Nanobody design against a UPF0235 protein

A lone glutamate stood out in the target site, the only acidic residue on a largely helical surface of leucines, alanines and scattered polar and basic side chains. The target was the UPF0235 protein ENV50_00220 from an Armatimonadota bacterium, and the binder was a nanobody. All structures and binding changes described here came from computer modelling, and none was measured.

Target sequence: MAKGGPPKTATVRVRVQPRASTNQVVGVRDGVLCVRLTAPPVEGAANQACVEFVAEALGLRRSQVKIASGQKSRDKVLAVESITQAQLDAALSKLASSMAGAPTSTE

Starting nanobody: QVQLVESGGGLVQAGGSLRLSCGASGTISDAFWVGWYRQASGKQRELVASILFTGTTNYADSVKGRFTISRDNAKNTVYLQMNSLKPEDTAVYYCKALYIEERGLNFYWGQGTQVTVSS

A model of the two together, with the target as the first chain:
């Protein structure tokens, strides 16, 4: 039983592009994790797919990731339990730097 | 492409301990994260422990305090130390790693190692 102190909770802003051919991280832009999901743009399906994919991408349990806001929007905020904001930000920074340095085409 | 190989599984009495190892053909320290999953017969595969490139660890509630994930970069290996084992821990255990490569996130799975905990 927890006696005091709140559990560690961090947040991440996520922008979702639905109906993609595969689930993928597009990158991190201005602190926003940009993802493509195969799920259709139907609220329940998109939200579930978003939570599941973000958890997988960050090596986290599905149960520690929840939609905090944006249930009906492509711009979502996810709450992540049992991780500090600094730890989450470090993971996002790694994604940003690695993805930015590896584009194969300038489109 | 990375190949992951688990070892250390087997039969153990309840209350006992095992240490699983995940070796990689590539450099394990380059992984964005490495995790251990398990799948009991008839159940969905679940994440039990993970370790990020920073060393940050994460555990399922059912194993917290009993299991410890660690990474030894010199031996190019990720371990899962499993203590106070229970029959409910019986499952095939899989190593999974995520690498960030030129074409995006690449996930790799090992083939699994059986852990059987007898009462």
């Amino acid at each position: 039983m927890a006696k005091g102190g709140p559990p560690k909770t961090a947040t991440v802003r996520v922008r979702v592009q639905p109906r993609a051919s595969t689930n993928q991280v597009v990158g991190v832009r201005d602190g926003v994790l940009c993802v493509r999901l195969t799920a259709p743009p139907v609220e329940g399906a998109a939200n579930q797919a978003c939570v599941e994919f973000v958890a997988e991408a960050l090596g986290l349990r599905r149960s520690q990731v929840k939609i905090a806001s944006g249930q009906k929007s492509r711009d979502k905020v996810l709450a992540v339990e049992s991780i500090t904001q600094a730890q989450l930000d470090a993971a996002l920074s790694k994604l940003a730097s690695s993805m930015a340095g590896a584009p194969t085409s300038t489109e | 492409q990375v190949q992951l190989v688990e070892s250390g599984g087997g039969l153990v009495q309840a209350g006992g301990s095992l240490r699983l190892s995940c070796g990689a053909s590539g450099t394990i320290s380059d992984a964005f994260w490495v995790g251990w999953y398990r799948q009991a017969s008839g159940k969905q595969r679940e994440l039990v422990a993970s370790i990020l490139f920073t060393g940050t660890t994460n555990y399922a509630d059912s194993v917290k305090g009993r299991f410890t994930i660690s990474r030894d970069n010199a031996k190019n290996t990720v371990y899962l130390q499993m203590n106070s084992l229970k029959p409910e821990d019986t499952a095939v255990y899989y190593c999974k790693a995520l690498y960030i490569e030129e074409r995006g996130l690449n996930f790799y799975w090992g083939q699994g190692t059986q852990v059987t905990v007898s009462s």

Residues are numbered sequentially along each chain, without an antibody numbering scheme. In the starting model, the nanobody's Lys96 formed a salt bridge with that glutamate, target Glu56. The three binding loops, CDR1, CDR2 and CDR3, covered the surrounding surface, while framework Leu47 lay against target Leu60 and Arg61. Each step below changed the nanobody and was compared with the parent, meaning the best design up to that point.

Step 1. Phe32Arg, in CDR1, was predicted to be strongly deleterious. The parent's ring rested among target Leu58, Ala91, Lys94 and Leu95, whereas the variant could not be placed reliably on the target. Arginine probably suited this spot poorly because it brought a positive charge to a mostly nonpolar patch bordered by a lysine.

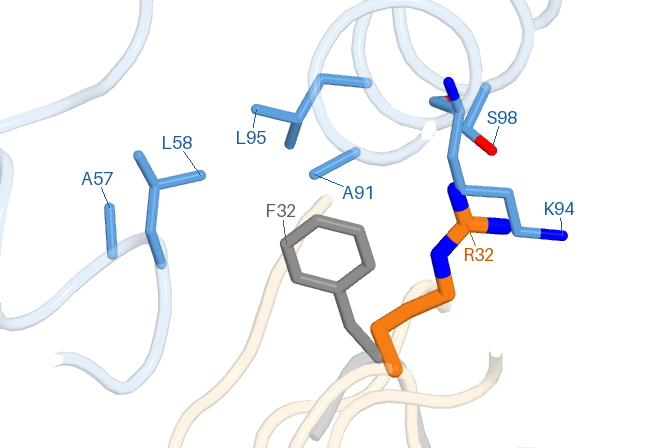
Phe32Arg laid onto the parent's pose, with the old side chain in gray, the new one in orange and target residues, including Leu58, Ala91, Lys94 and Leu95, in blue. Only one of the repeated predictions is pictured each time, with dashes for its possible hydrogen bonds; a bond that most other predictions lack is treated as absent in the text.

Step 2. Phe32Leu also scored far below the parent. Leucine preserved the hydrophobic character of the position, yet no dependable pose emerged. Hydrophobicity alone was evidently insufficient, and the shorter, branched side chain may have failed to span the patch from target Leu58 to Leu95.

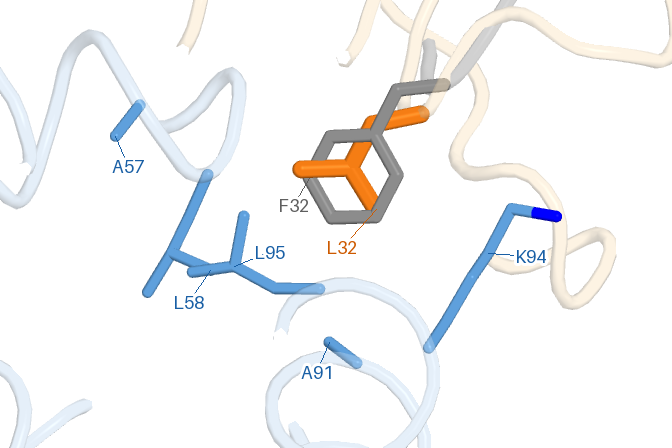
Phe32Leu beside target Ala57, Leu58, Ala91, Lys94 and Leu95.

Step 3. Phe53Arg in CDR2, together with Leu105Phe in CDR3, was predicted to impair binding severely. In the parent, the nanobody's Phe53 leaned on target Ala91 and Lys94, and its Leu105 met target Val25. The variant's placement was uncertain. A charge near the target's lysine or a bulky ring near its valine could have been responsible, but the pairing left this unresolved.

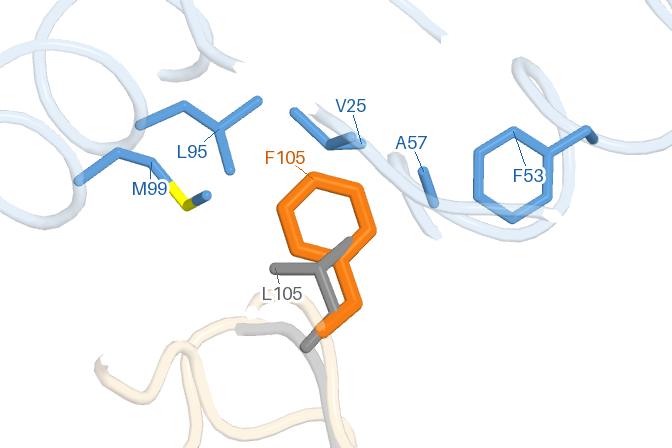
Leu105Phe laid onto the parent's pose, near target Val25, Phe53, Ala57, Leu95 and Met99.

Step 4. With Ile100Thr, in CDR3, predicted binding was greatly reduced. Isoleucine had nestled against target Leu95 and Ser98, and the threonine variant gave no trustworthy complex. Both side chains branch at the beta carbon, so the loss of nonpolar bulk and the arrival of a hydroxyl were the likely problems.

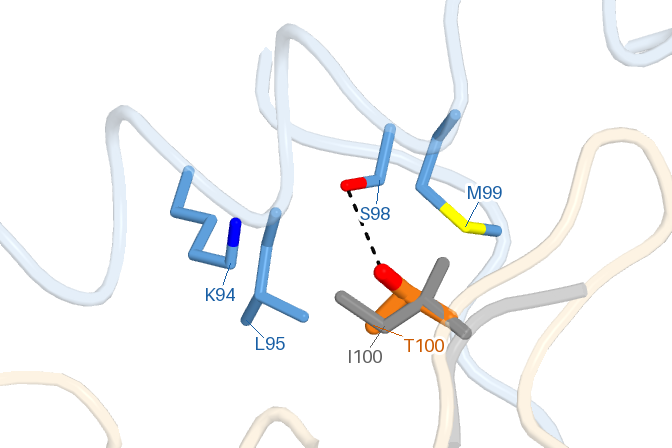
Ile100Thr among target Lys94, Leu95, Ser98 and Met99.

Step 5. Glu102Arg, in CDR3, was predicted to be beneficial. The glutamate had only grazed target Ala102, and the arginine brushed both Ala102 and Pro103. Elsewhere, the nanobody's Leu105 gained a contact with target Ala57. No salt bridge appeared to explain the benefit of reversing the charge, although the loop may have settled more closely on the target. This variant became the parent.

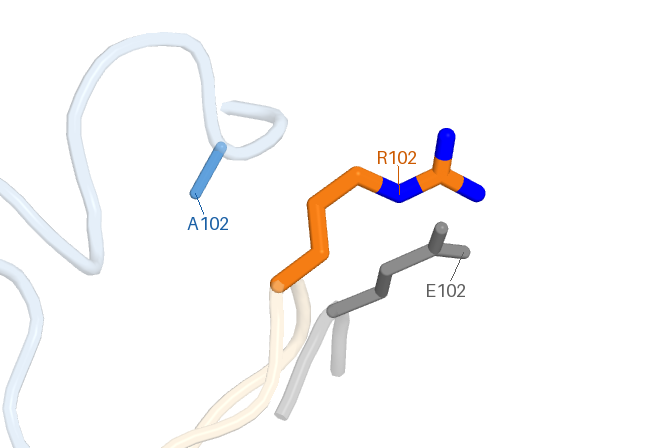
Glu102Arg next to target Ala102.

Step 6. Leu52Ser, in CDR2, was predicted to be highly damaging. Leucine had made only glancing contact with target Leu58 and Ala91, yet the serine variant lacked a credible pose. Such light contact did not explain so large a loss. The leucine may have supported neighbouring nanobody side chains or shielded the edge of the nonpolar patch from water.

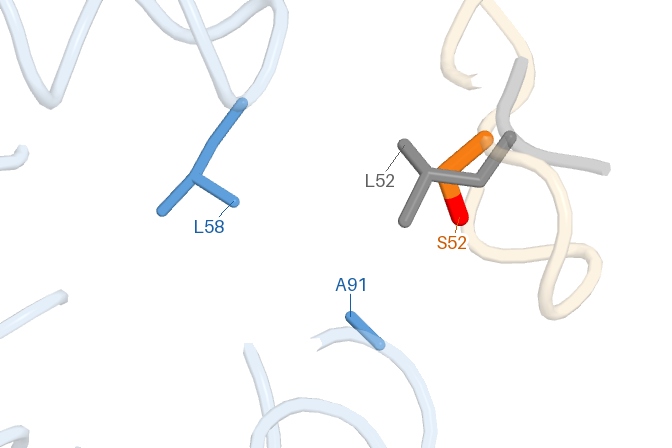
Leu52Ser near target Leu58 and Ala91.

Step 7. Val34Thr in CDR1 and Asn106Leu in CDR3 together scored above the parent. Neither position touched the target consistently, before or after. An effect on the shape of the loops was possible, but the contacts offered no explanation, and neither change could be credited separately. Both were carried forward in the new parent.

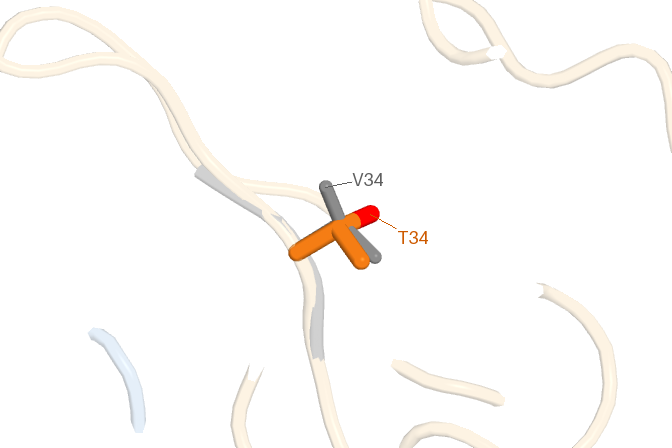
Val34Thr, with no target residue close enough to be drawn.

Step 8. Ser29Ala, in CDR1, was predicted to be neutral. Neither serine nor alanine made lasting contact with the target, so the lost hydroxyl apparently had little to do at the interface. The parent kept its serine.

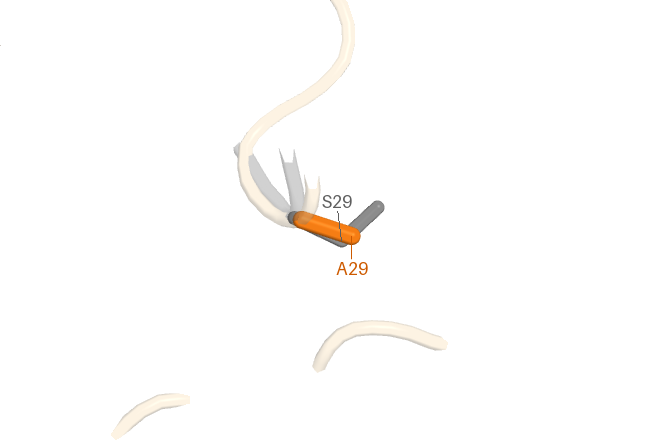
Ser29Ala, with no target residue within drawing range.

Step 9. The adjacent CDR2 changes Asn58Tyr and Tyr59Phe were predicted to be very deleterious as a pair. The nanobody's Asn58 had hydrogen-bonded to target Gln64, and the backbone of its Tyr59 to target Arg61. The variant yielded no reliable pose. Phenylalanine could in principle have kept a backbone bond, which made the replacement of a small amide by a large ring the likelier cause, though this was not isolated.

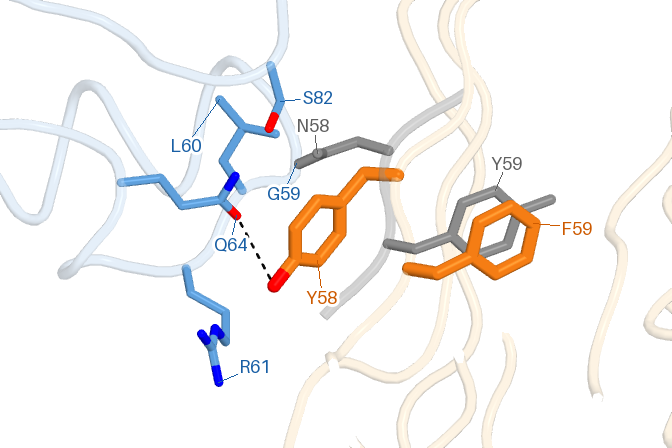
Asn58Tyr and Tyr59Phe with target Gly59, Leu60, Arg61, Gln64 and Ser82.

Step 10. Thr54Asp in CDR2 and Glu101Ile in CDR3 left predicted binding essentially unchanged. Position 54 skimmed target Ala90 with either side chain. Position 101 exchanged a faint contact with target Met99 for packing against target Glu107, and the backbone of nanobody Leu105 gained a hydrogen bond to target Gln24. However, nanobody Thr56 lost target Gln87, and Ile100 lost target Lys94. Gains and losses seemed to cancel, and the parent was retained.

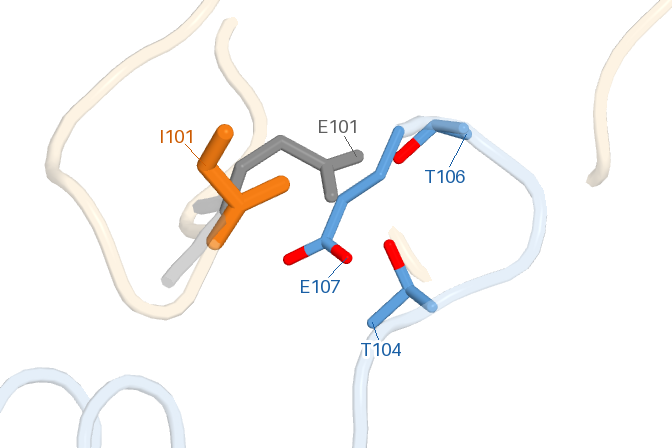
Glu101Ile beside target Thr104, Thr106 and Glu107.

Step 11. Phe32Asn in CDR1, combined with Ser50Thr in CDR2, scored well below the parent, a large loss. Asparagine hydrogen-bonded to the backbone of target Ala57 but gave up all the ring's packing. Threonine kept serine's bond to the backbone of target Gly59 and also pressed against that residue. Nanobody Leu47 lost target Leu60 and Arg61, Leu98 moved from target Ala57 to Glu56, and Leu105 reached target Phe53. Given the earlier results at position 32, losing the ring was a plausible cause, although threonine may have contributed.

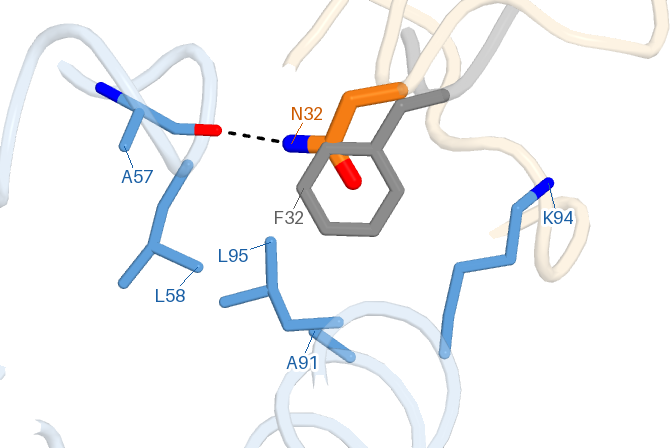
Phe32Asn facing target Ala57, Leu58, Ala91, Lys94 and Leu95.

Step 12. Leu98Ala, in CDR3, was predicted to be advantageous. Leucine had rested on target Ala57, whereas alanine made no persistent contact. Further along the loop, however, Arg102 gained a hydrogen bond to the backbone of target Gly101. Leu105 bonded through its own backbone to target Gln24 and reached target Leu95. Removing bulk may have let CDR3 lie closer to the target, trading one contact for better ones nearby. This design became the parent.

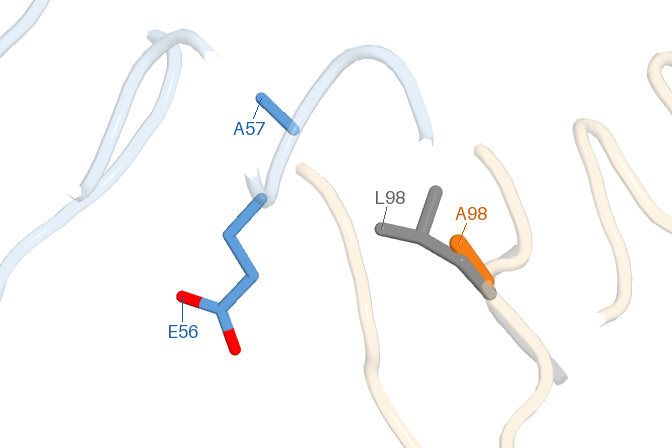
Leu98Ala opposite target Glu56 and Ala57.

Step 13. Phe32Met was predicted to impair binding. Methionine still met target Ala91, Lys94 and Leu95 but missed Leu58. The nanobody's Phe53 picked up target Ala91, while the newly gained hydrogen bonds of Arg102 and Leu105 disappeared. A long, flexible, nonpolar chain thus seemed to be a partial substitute for the ring, with a milder penalty than leucine had carried in an earlier parent. Phenylalanine stayed.

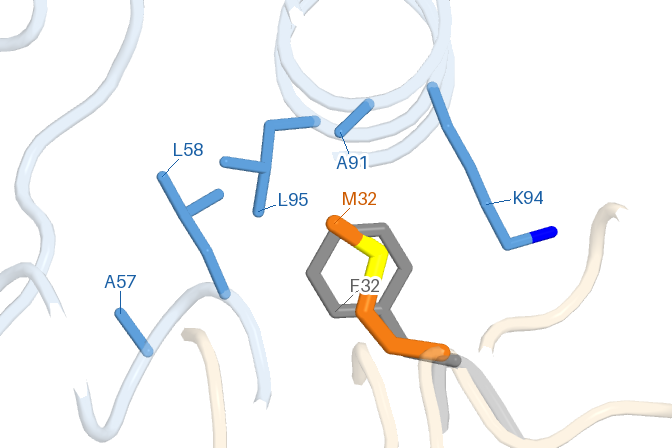
Phe32Met among target Ala57, Leu58, Ala91, Lys94 and Leu95.

Step 14. Predicted binding fell steeply with Phe107Arg, in CDR3. The parent's ring lay across target Phe53, Glu56 and Ala57. Although arginine might have paired with the glutamate, the nanobody adopted a different pose, in which the new side chain only brushed target Ser97, Thr104 and Ser105. The ring's broad nonpolar face probably helped hold the original orientation.

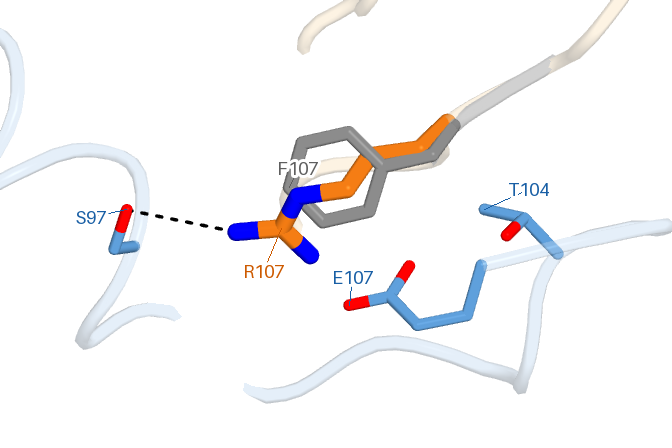
Phe107Arg with the parent laid onto the new pose, near target Ser97, Thr104 and Glu107.

Step 15. Ser50Leu and Phe53Leu, both in CDR2, were together predicted to be severely damaging. Leucine at position 50 touched target Gly59 but had no hydroxyl to bond with its backbone. Leucine at position 53 lost the ring's contacts with target Ala90 and Lys94. Nanobody Trp33 gained packing against target Glu56, and Asn58 bonded to the target's Gly59 backbone. Meanwhile, nanobody Phe32, Trp33 and Leu47 lost contact with target Lys94, Leu58 and Leu60, respectively. Either change could have unsettled the fit.

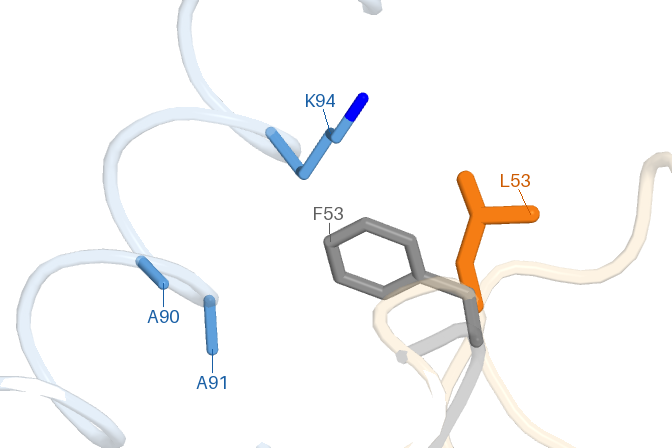
Phe53Leu near target Ala90, Ala91 and Lys94.

Step 16. Tyr59Ile, in CDR2, was predicted to be tolerated, scoring about level with the parent. The hydrogen bond to target Arg61 survived, as was reasonable for a bond made by the nanobody's backbone. The tyrosine ring therefore appeared dispensable, which strengthened the suspicion about Asn58Tyr in step 9. The change was not carried forward.

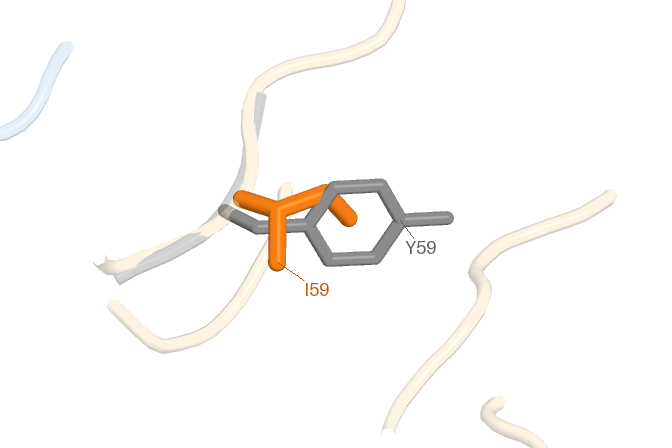
Tyr59Ile, with no target residue near enough to be shown.

Step 17. Trp33Ser in CDR1 and Leu105Val in CDR3 jointly scored far below the parent. Tryptophan had bonded to the backbone of target Glu56 and Ala57 while covering Leu58 and Gly59, and serine kept only the Ala57 bond. Valine merely grazed target Val25 and Leu95, losing leucine's Ala57 contact and the backbone bond to Gln24. Nanobody Phe32, Ser50 and Leu52 gained packing against target Ala57, Gly59 and Leu58, respectively, but Asn58 lost target Arg61 and Ile100 lost target Met99. Both smaller side chains covered less surface, so the loss could not be assigned to either alone.

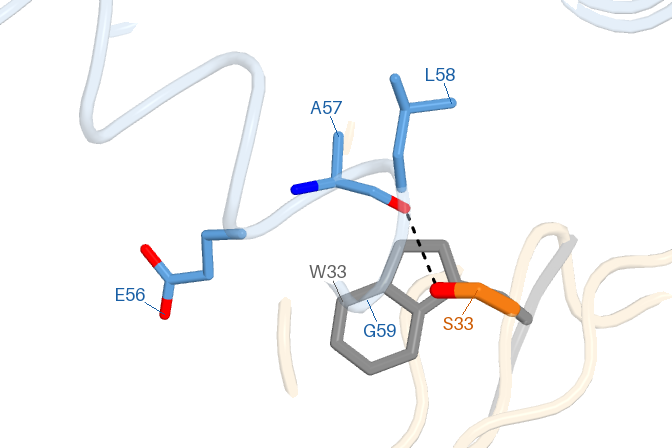
Trp33Ser beside target Glu56, Ala57, Leu58 and Gly59.

The best design overall was the one from step 12, carrying Val34Thr, Leu98Ala, Glu102Arg and Asn106Leu. Its predicted binding was greatly improved over the start, and its interface was modelled with confidence.

Final nanobody: QVQLVESGGGLVQAGGSLRLSCGASGTISDAFWTGWYRQASGKQRELVASILFTGTTNYADSVKGRFTISRDNAKNTVYLQMNSLKPEDTAVYYCKAAYIERRGLLFYWGQGTQVTVSS

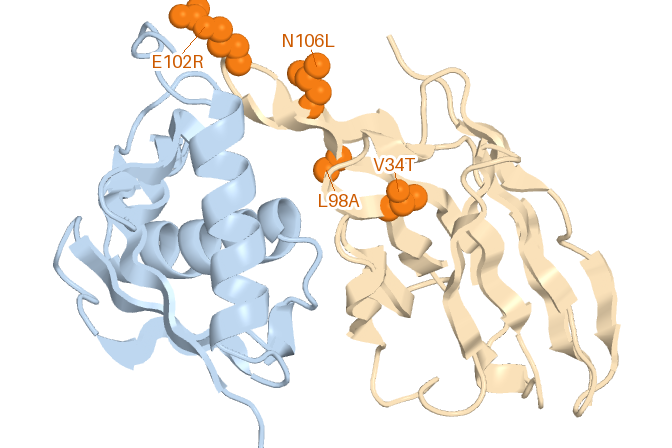
The final complex, with the target in pale blue, the nanobody in pale orange and the side chains that differ from the start as orange spheres.

Against this target, the predictions favored large, well-fitted hydrophobic side chains on the helical surface. The clearest cases were the nanobody's Phe32 over target Leu58, Ala91, Lys94 and Leu95, its Ile100 beside target Leu95 and Met99, and its Phe107 across target Phe53, Glu56 and Ala57. Leu52 also mattered despite its light contact. The nanobody's Trp33, Phe53 and Leu105 looked worth preserving, although they were changed only in pairs.

Around this core, the favored design had compact polar side chains, Ser50 bonding to the target's Gly59 backbone and Asn58 to target Arg61 and Gln64. Lys96 still paired with target Glu56, but was never varied. The predictions also preferred alanine to leucine at nanobody position 98, arginine to glutamate at 102, and Thr34 with Leu106 as a pair, while positions 29 and 59 accepted the substitutions tried singly. They argued against replacing the interface's aromatic rings with charged or smaller side chains, and against making positions 52 or 100 small and polar.